# Nanobody substitutions against a DUF1257 domain-containing protein

The target is a DUF1257 domain-containing protein from Cyanobacteriota.

Target sequence: MSHFSTLRTKITDAEILKSSLCDLGVTVKTEDSIRGYNGQNVRADIVAVLEGDYDIGWSRNADGSFDLIADLWGVAKKHNQTELINSINQKYAVNKTLSEVKRPGLQNANVRLVLQ

Starting nanobody, numbered sequentially from its first residue: QVQLVESGGGLVQAGDSLRLSCAASGRTSSLNTMAWFRQAPGKEREFVAAIHLSSGTTYYADSVRGRFTISKDNAKNTVNLRMNSLKSEDTAIYYCAARSKSYPLLPGLPEFYDYWGQGTQVTVSS

Predicted complex (target, then binder):
């Protein structure tokens, strides 16, 4: 019986996702396997390597969005899974917004005002 | 009770290198992780690098990967940050942080750190 769950996300930018994971202090792998229960593995496009025996991964859908793939039971043994997923999504959203307002001459002033 | 003291900050030119040190004192035997954060004027404090003290595993923010190296001195409860190829964007107050819990959930989140230094200024001029 597989314990891997797949959850739809609103994430669409692989480079922003990878950068966001690095900014959270997470080891990132690409085109690699995510660890699950009893040594099971599944492939993912982007992998966040977590403390313990379980990882979180993301794979792109045909519509360009990413699905989150994980053995959420296994992840929950060492982590608050809701808090972990929310932290990743929040960092992605902030970094995505910052990347969209970058313009020469405006980004320093506008970014500081928006982030306050 | 743990006290953290940063040293090594200063004014340097772009392209230069600088080495920061963080010395931990007090009840340091339970420390699990030490990290560097930084805060530039008008910005939120951001993660720079972390190291698990027992395993030596290191973590880096994307903006510093390949330029900065975090390391520990096995004899001294001291953590160093070697900063190469400095840019004006690296100008900030650099803070040392430490965590005594078994493991951090996300080493880059400042709320997981129990102890903080007072910071050391790094200024990178063109």
């Amino acid at each position: 019986m597989s314990h891997f769950s797949t959850l739809r996300t609103k994430i669409t930018d692989a480079e922003i996702l990878k950068s966001s994971l690095c900014d959270l202090g997470v080891t990132v792998k690409t085109e690699d396997s995510i660890r699950g229960y009893n040594g099971q593995n599944v492939r993912a496009d982007i992998v966040a390597v977590l403390e313990g025996d379980y990882d979180i991964g993301w794979s792109r859908n045909a519509d360009g969005s990413f699905d989150l793939i994980a053995d959420l039971w296994g992840v929950a043994k060492k982590h608050n899974q809701t808090e972990l997923i929310n932290s990743i999504n929040q960092k992605y959203a902030v970094n995505k917004t910052l990347s969209e307002v970058k313009r020469p001459g405006l980004q320093n002033a506008n970014v500081r005002l928006v982030l306050q | 009770q743990v006290q953290l003291v940063e040293s090594g900050g200063g004014l340097v030119q772009a392209g230069d290198s600088l080495r920061l040190s963080c010395a931990a004192s007090g009840r340091t035997s339970s420390l699990n992780t030490m990290a560097w954060f930084r805060q530039a004027p008008g910005k939120e404090r951001e993660f720079v690098a972390a190291i698990h003290l027992s395993s030596g595993t290191t973590y880096y923010a994307d903006s510093v990967r390949g330029r900065f190296t975090i390391s520990k001195d096995n004899a001294k409860n001291t953590v160093n940050l070697r900063m190469n190829s400095l840019k004006s964007e690296d100008t900030a107050i650099y803070y040392c942080a430490a965590r005594s819990k078994s493991y951090p959930l996300l080493p880059g989140l400042p709320e997981f750190y129990d102890y903080w230094g007072q910071g050391t200024q790094v200024t990178v001029s063109s």

Every structure here is computed, and every effect reported comes from a model's scoring of the predicted interface, not from a measurement.

## 1. L106W

L106W put tryptophan in place of a leucine in CDR3 of the binder. The substitution ranked far lower than the parent sequence, which at this point was the starting design. L106 had rested against L24 and L84, two nonpolar residues in helical parts of the target. With W106 the model could not settle on a position for the side chain. Tryptophan is nonpolar enough for such neighbors but much larger than leucine, so bulk was the likely problem. The parent sequence was kept.

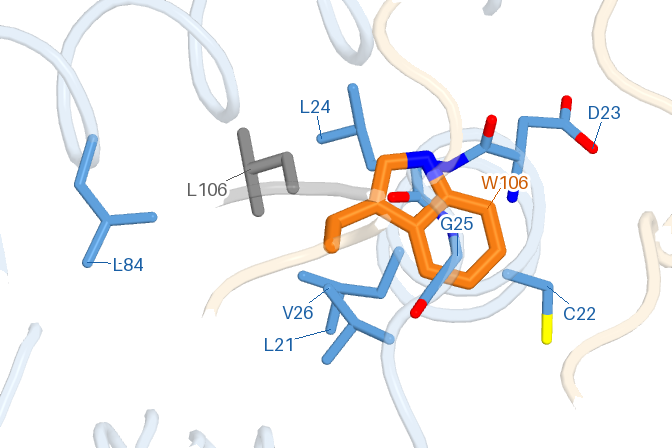
Close-up of L106W laid onto the parent's pose, with the old side chain gray, the new one orange and target residues, including L24 and L84, blue. The close-ups each come from a single predicted structure, whose polar contacts are dashed; the text goes by what most predictions agree on, which may be fewer bonds.

## 2. L106Y

L106Y placed tyrosine at the same CDR3 position. It was predicted to be strongly deleterious. The leucine's contacts with the target's L24 and L84 were again replaced by a side chain with no reliable placement. Tyrosine is larger than leucine and carries a polar hydroxyl, and either property may have suited these greasy neighbors poorly. The parent sequence did not change.

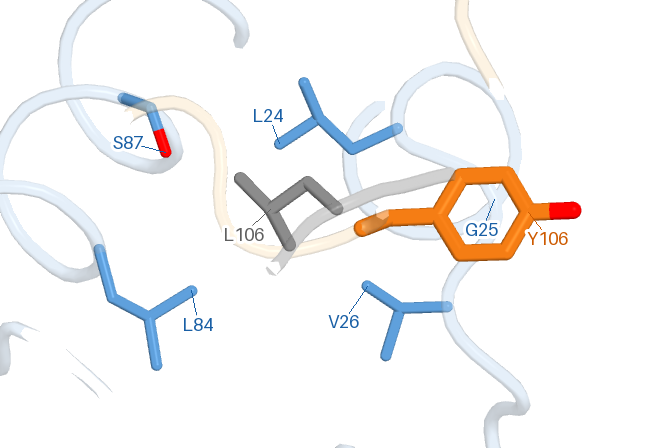
Close-up of L106Y, with target residues including L24, V26 and L84.

## 3. L106F

L106F kept the aromatic ring but left out the hydroxyl. This substitution was computed to be unfavorable, a plain loss but not as heavy as those of W106 and Y106. F106 also lacked a dependable position, so the parent's contacts with the target's L24 and L84 could not be counted on. Because phenylalanine is fully nonpolar, its size or shape is the likelier fault. L106 stayed in the parent sequence.

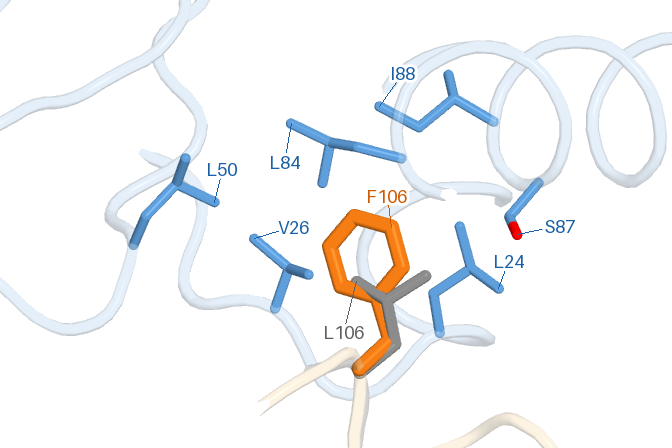
Close-up of L106F, with target residues including L24, V26 and L84.

## 4. H52R

H52R exchanged a histidine in CDR2 for arginine. It ranked far higher than the parent sequence and was carried forward. H52 had made no steady contact with the target, whereas R52 was modelled in a salt bridge with the target's E51, a loop residue. Arginine's positive charge is a natural partner for glutamate's negative one, which probably accounts for much of the predicted gain.

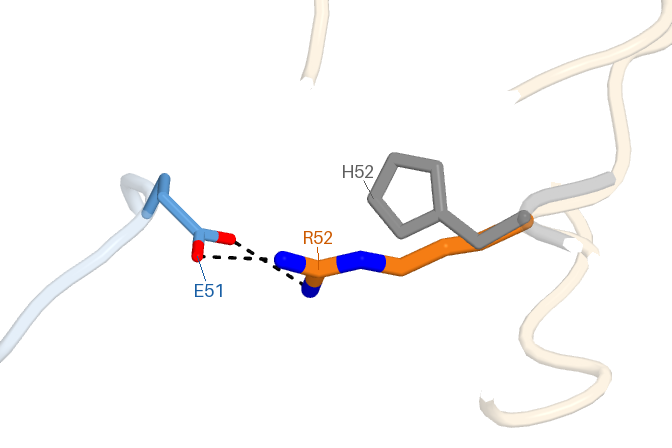
Close-up of H52R, with the target's E51.

## 5. Y59H

Y59H replaced a tyrosine, also in CDR2, with histidine. The substitution was predicted to be beneficial, by a clear margin, and joined the parent sequence. Y59 had lain against the target's G25. H59 kept that neighbor and added T27, in the same target loop. Histidine is smaller than tyrosine and still aromatic and polar, so it may have fitted this stretch of loop more closely.

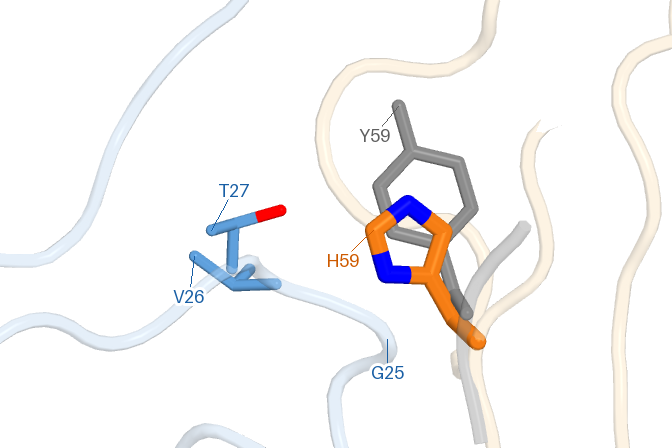
Close-up of Y59H, with the target's G25, V26 and T27.

## 6. P104T

P104T introduced threonine for a proline in CDR3. It ranked lower than the parent sequence and was not kept. P104 had made no steady contact, and T104 managed only a marginal one with the target's H79. Meanwhile the neighboring L105 lost its contact with the target's L84. A slight polar touch in exchange for a nonpolar contact seems a poor trade, though the contacts do not prove that this was the cause.

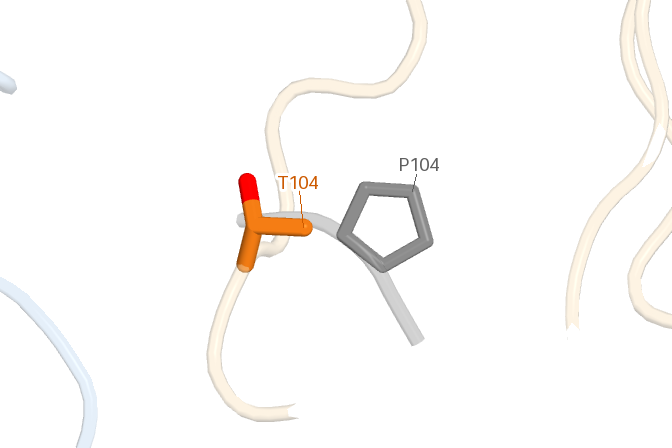
Close-up of P104T, where no target residue lies close enough to be drawn.

## 7. L105T/G108F

L105T/G108F changed two CDR3 residues at once, leucine to threonine and glycine to phenylalanine. The pair was computed to be highly unfavorable, and the parent sequence stood. L105 had sat against the target's H79 and L84, while G108 had shared a backbone-to-backbone hydrogen bond with the target's L24. Neither new side chain could be placed with confidence. A large ring where glycine had none may have disturbed the close backbone pairing, but this step alone cannot divide the blame between the two substitutions.

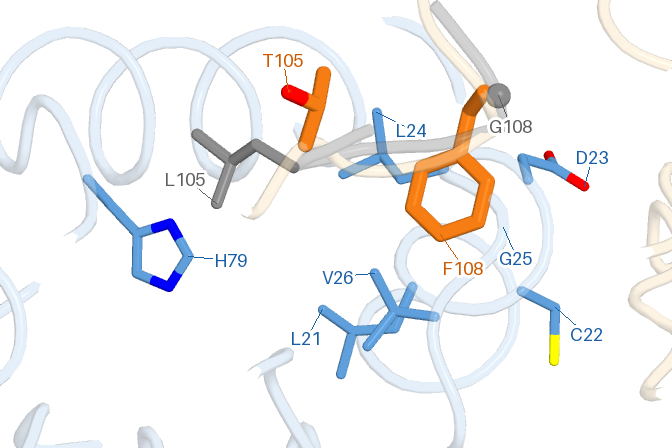
Close-up of L105T/G108F laid onto the parent's pose, with target residues including L24, G25 and H79.

## 8. G108M

G108M tested the glycine position by itself, with methionine. It ranked far lower than the parent sequence, so G108 was retained. The backbone hydrogen bond between G108 and the target's L24 was no longer reliably modelled, and M108 had no settled position. Methionine is flexible and nonpolar, yet it still adds a long side chain where there had been none, and that added bulk is the probable difficulty.

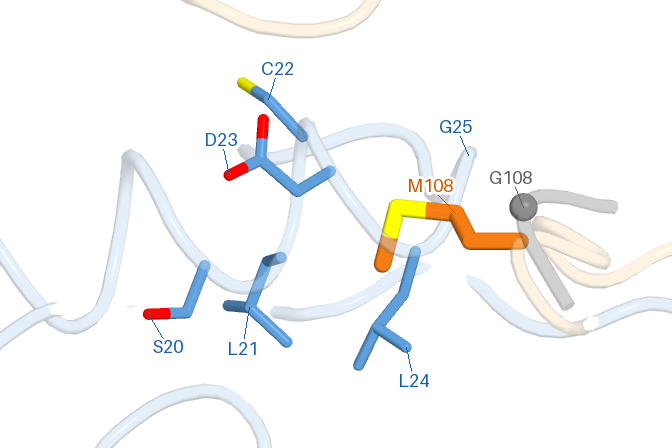
Close-up of G108M laid onto the parent's pose, with target residues including D23, L24 and G25.

## 9. Y103N/P104T

Y103N/P104T brought back the threonine of step 6, now beside an asparagine in place of Y103, also in CDR3. Together they were predicted to be beneficial, a clear gain, and both entered the parent sequence. Y103 gave up its contact with the target's E51, and N103 made only a faint one with K78. T104, by contrast, now lay against the target's H79 and formed a hydrogen bond to it through its own backbone. L106 gained V26 as a neighbor, while L105 lost its firm contacts with H79 and L84.

P104T alone had ranked lower against this same parent sequence, so the gain depended on Y103N being present. Whether Y103N would have helped by itself was not tested. The smaller asparagine may have let this part of the loop settle differently.

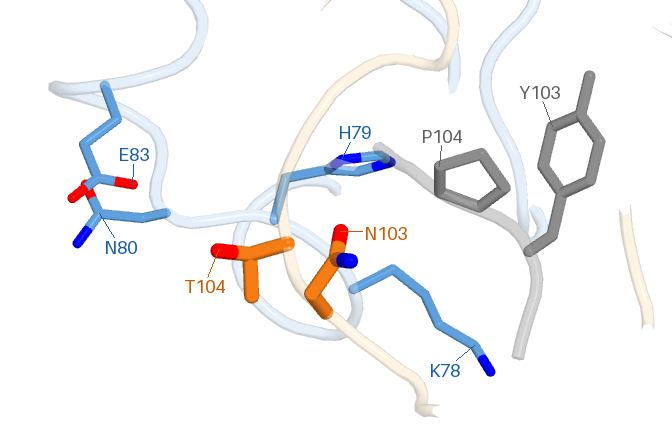
Close-up of Y103N/P104T with the old binder laid onto the new pose, showing the target's K78, H79, N80 and E83.

## 10. L106Y

L106Y was tried again, now in the updated parent sequence. It was computed to be highly unfavorable, as before. L106 had by then three nonpolar neighbors on the target, L24, V26 and L84, and Y106 again found no dependable position among them. The changes made nearby had not created room for tyrosine, whose size and hydroxyl both remain plausible reasons. The parent sequence was unchanged.

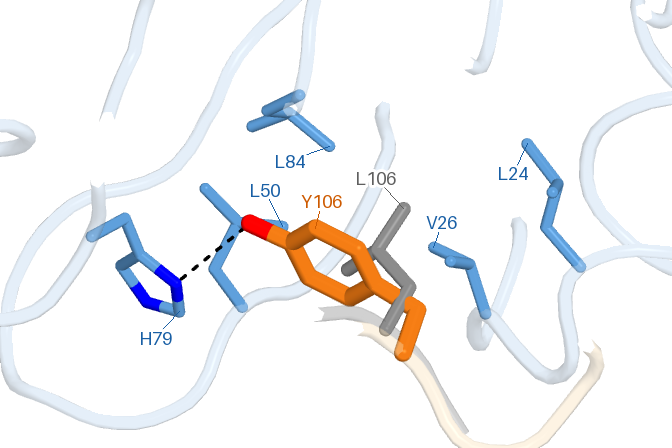
Close-up of L106Y in the updated parent, with target residues including L24, V26 and L84.

## 11. K101R/L105H

K101R/L105H paired two CDR3 substitutions, lysine to arginine and leucine to histidine. The result was predicted to be neutral, and the parent sequence was kept. K101 had no steady contact with the target, and neither did R101. L105 had only grazed the target's H79 and E83, and H105 lost even that. With so little contact at either position beforehand, there was probably little to lose.

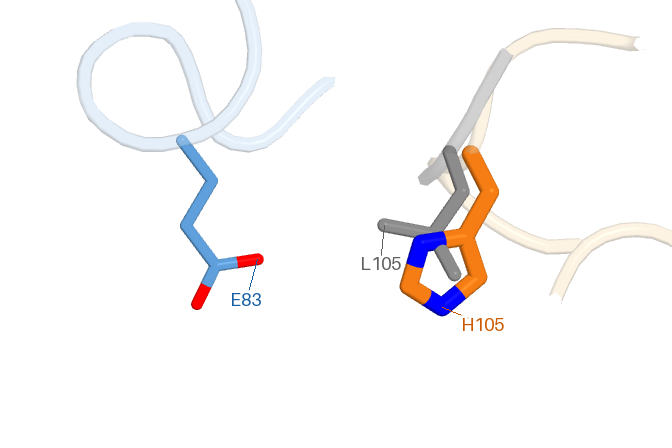
Close-up of the L105H part of K101R/L105H, with the target's E83.

## 12. P107V/G108A

P107V/G108A altered two adjacent CDR3 residues, proline to valine and glycine to alanine. The double substitution ranked far lower than the parent sequence and was dropped. P107 had rested against the target's G25, and G108 had kept its backbone hydrogen bond with the target's L24. Neither V107 nor A108 could be placed reliably. Even alanine's small methyl group may have been too much at position 108, but P107V was never tried alone, so its share is unknown.

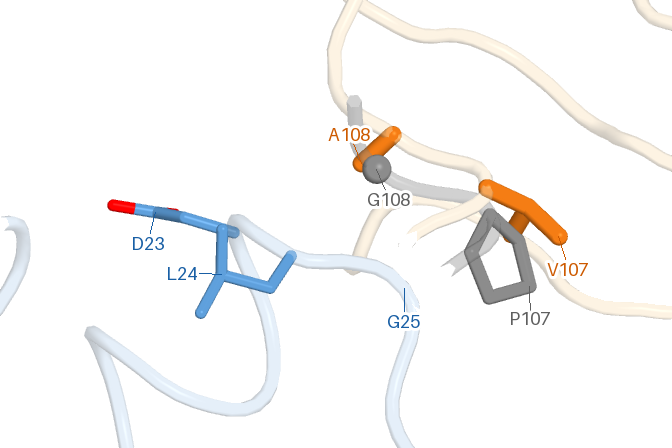
Close-up of P107V/G108A, with the target's D23, L24 and G25.

## 13. L105H

L105H was then tried without K101R. It ranked level with the parent sequence, which therefore stayed in place. The leucine's faint contacts with the target's H79 and E83 became an equally faint one with E83 alone. Histidine might have been expected to interact with the acidic E83, but no firm contact was modelled, in keeping with the flat result.

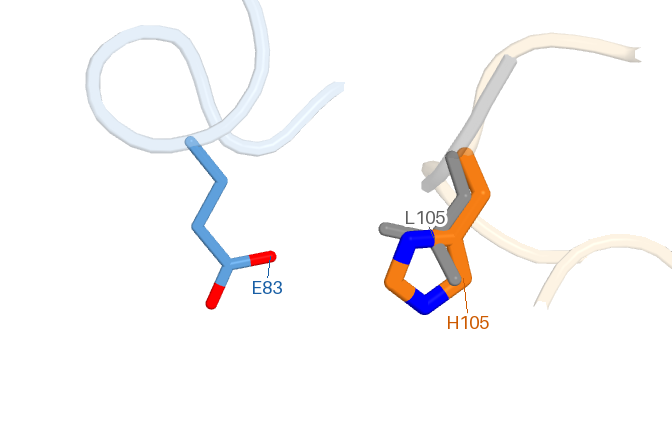
Close-up of L105H, with the target's E83.

## 14. L106A

L106A cut the leucine back to alanine. The substitution was predicted to be strongly deleterious, and L106 was retained. The parent side chain had touched the target's L24, V26 and L84, and A106 had no confident placement. Alanine is nonpolar but short, so it probably could not fill the space leucine had occupied.

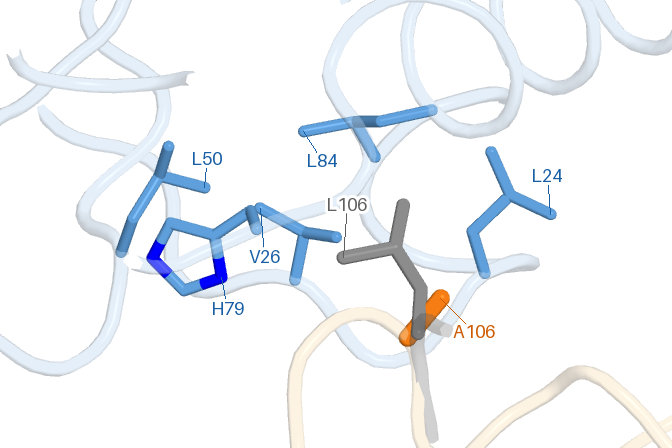
Close-up of L106A, with target residues including L24, V26 and L84.

## 15. L106R

L106R offered a long, positively charged side chain at the same position. It was computed to be highly unfavorable, and the parent sequence remained. Contacts with the target's L24, V26 and L84 gave way to an arginine the model could not position. A charge among nonpolar neighbors is costly to bury, which is the likeliest explanation.

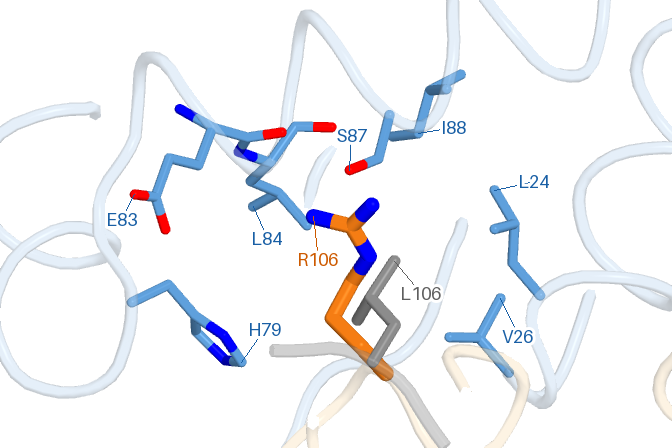
Close-up of L106R laid onto the parent's pose, with target residues including L24, V26, E83 and L84.

## 16. R99S

R99S replaced an arginine in CDR3 with serine. It ranked far lower than the parent sequence, and R99 was kept. R99 had formed a salt bridge with the target's E51, whereas S99 made no steady contact. L106 also lost its contact with the target's V26. Serine is short and uncharged, so the missing ion pair probably explains much of the predicted loss.

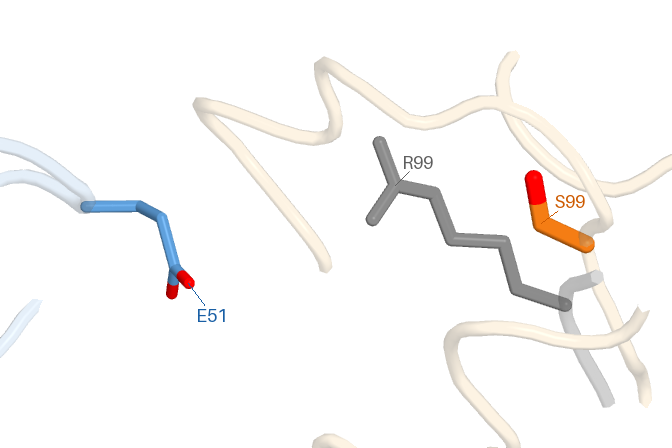
Close-up of R99S, with the target's E51.

## 17. K101R

K101R was tested by itself. It was predicted to be neutral, and the parent sequence was not changed. Neither K101 nor R101 had a steady contact with the target. The substitution also preserved the positive charge, so a flat result is unsurprising.

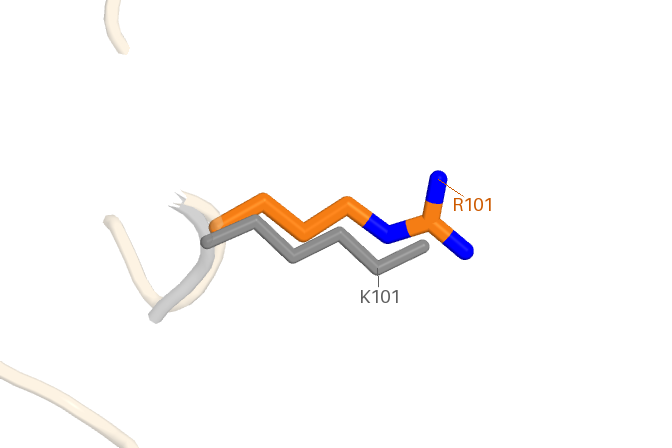
Close-up of K101R, where no target residue lies close enough to be drawn.

## Final design

The best design was the parent sequence left after step 9, which carries H52R, Y59H, Y103N and P104T. It ranked far higher than the starting nanobody, and its interface was modelled with confidence.

Final sequence: QVQLVESGGGLVQAGDSLRLSCAASGRTSSLNTMAWFRQAPGKEREFVAAIRLSSGTTHYADSVRGRFTISKDNAKNTVNLRMNSLKSEDTAIYYCAARSKSNTLLPGLPEFYDYWGQGTQVTVSS

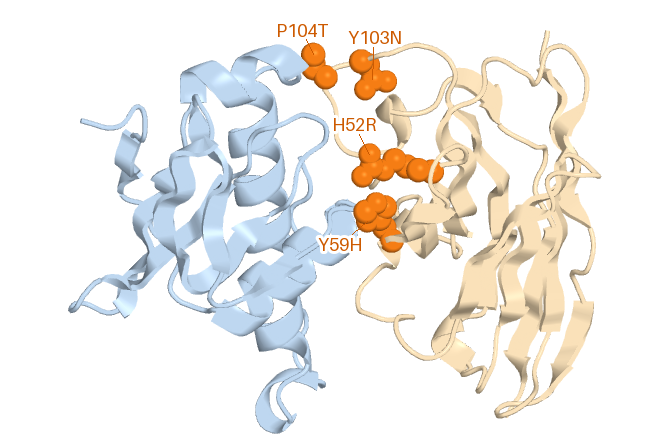
The whole final complex, with the target pale blue, the binder pale orange and the side chains that differ from the start shown as orange spheres.

## What this target wants from a binder

The predictions favor a leucine at position 106 above all. It sat among the target's L24, V26 and L84, and every replacement ranked lower, whether larger (W, Y, F), smaller (A) or charged (R). A nonpolar side chain of leucine's size appears to be needed there.

Position 108 favored glycine, whose backbone bonded with the target's L24. Methionine alone was strongly unfavorable, while phenylalanine and alanine failed only in company with other substitutions.

The target's acidic E51 favored a positive charge opposite it. H52R brought a large predicted gain, and losing R99 a large predicted loss. In the final model the salt bridge belonged to R99, and R52 had no steady contact, so how the two share this role is unclear.

At position 59, histidine was preferred to tyrosine. In the final model its side chain formed a hydrogen bond to the backbone of the target's G25. Threonine at 104 was favorable only together with N103, and should be considered as part of that pair.

Positions 101 and 105 tolerated the changes tested in the later parent sequence, K101R and L105H, so they offered little to gain from those swaps. F47, D62 and L109 also touched the target in the final model, around S19, D23, L24 and G25. They were never varied, so keeping them is a cautious choice, not a tested one.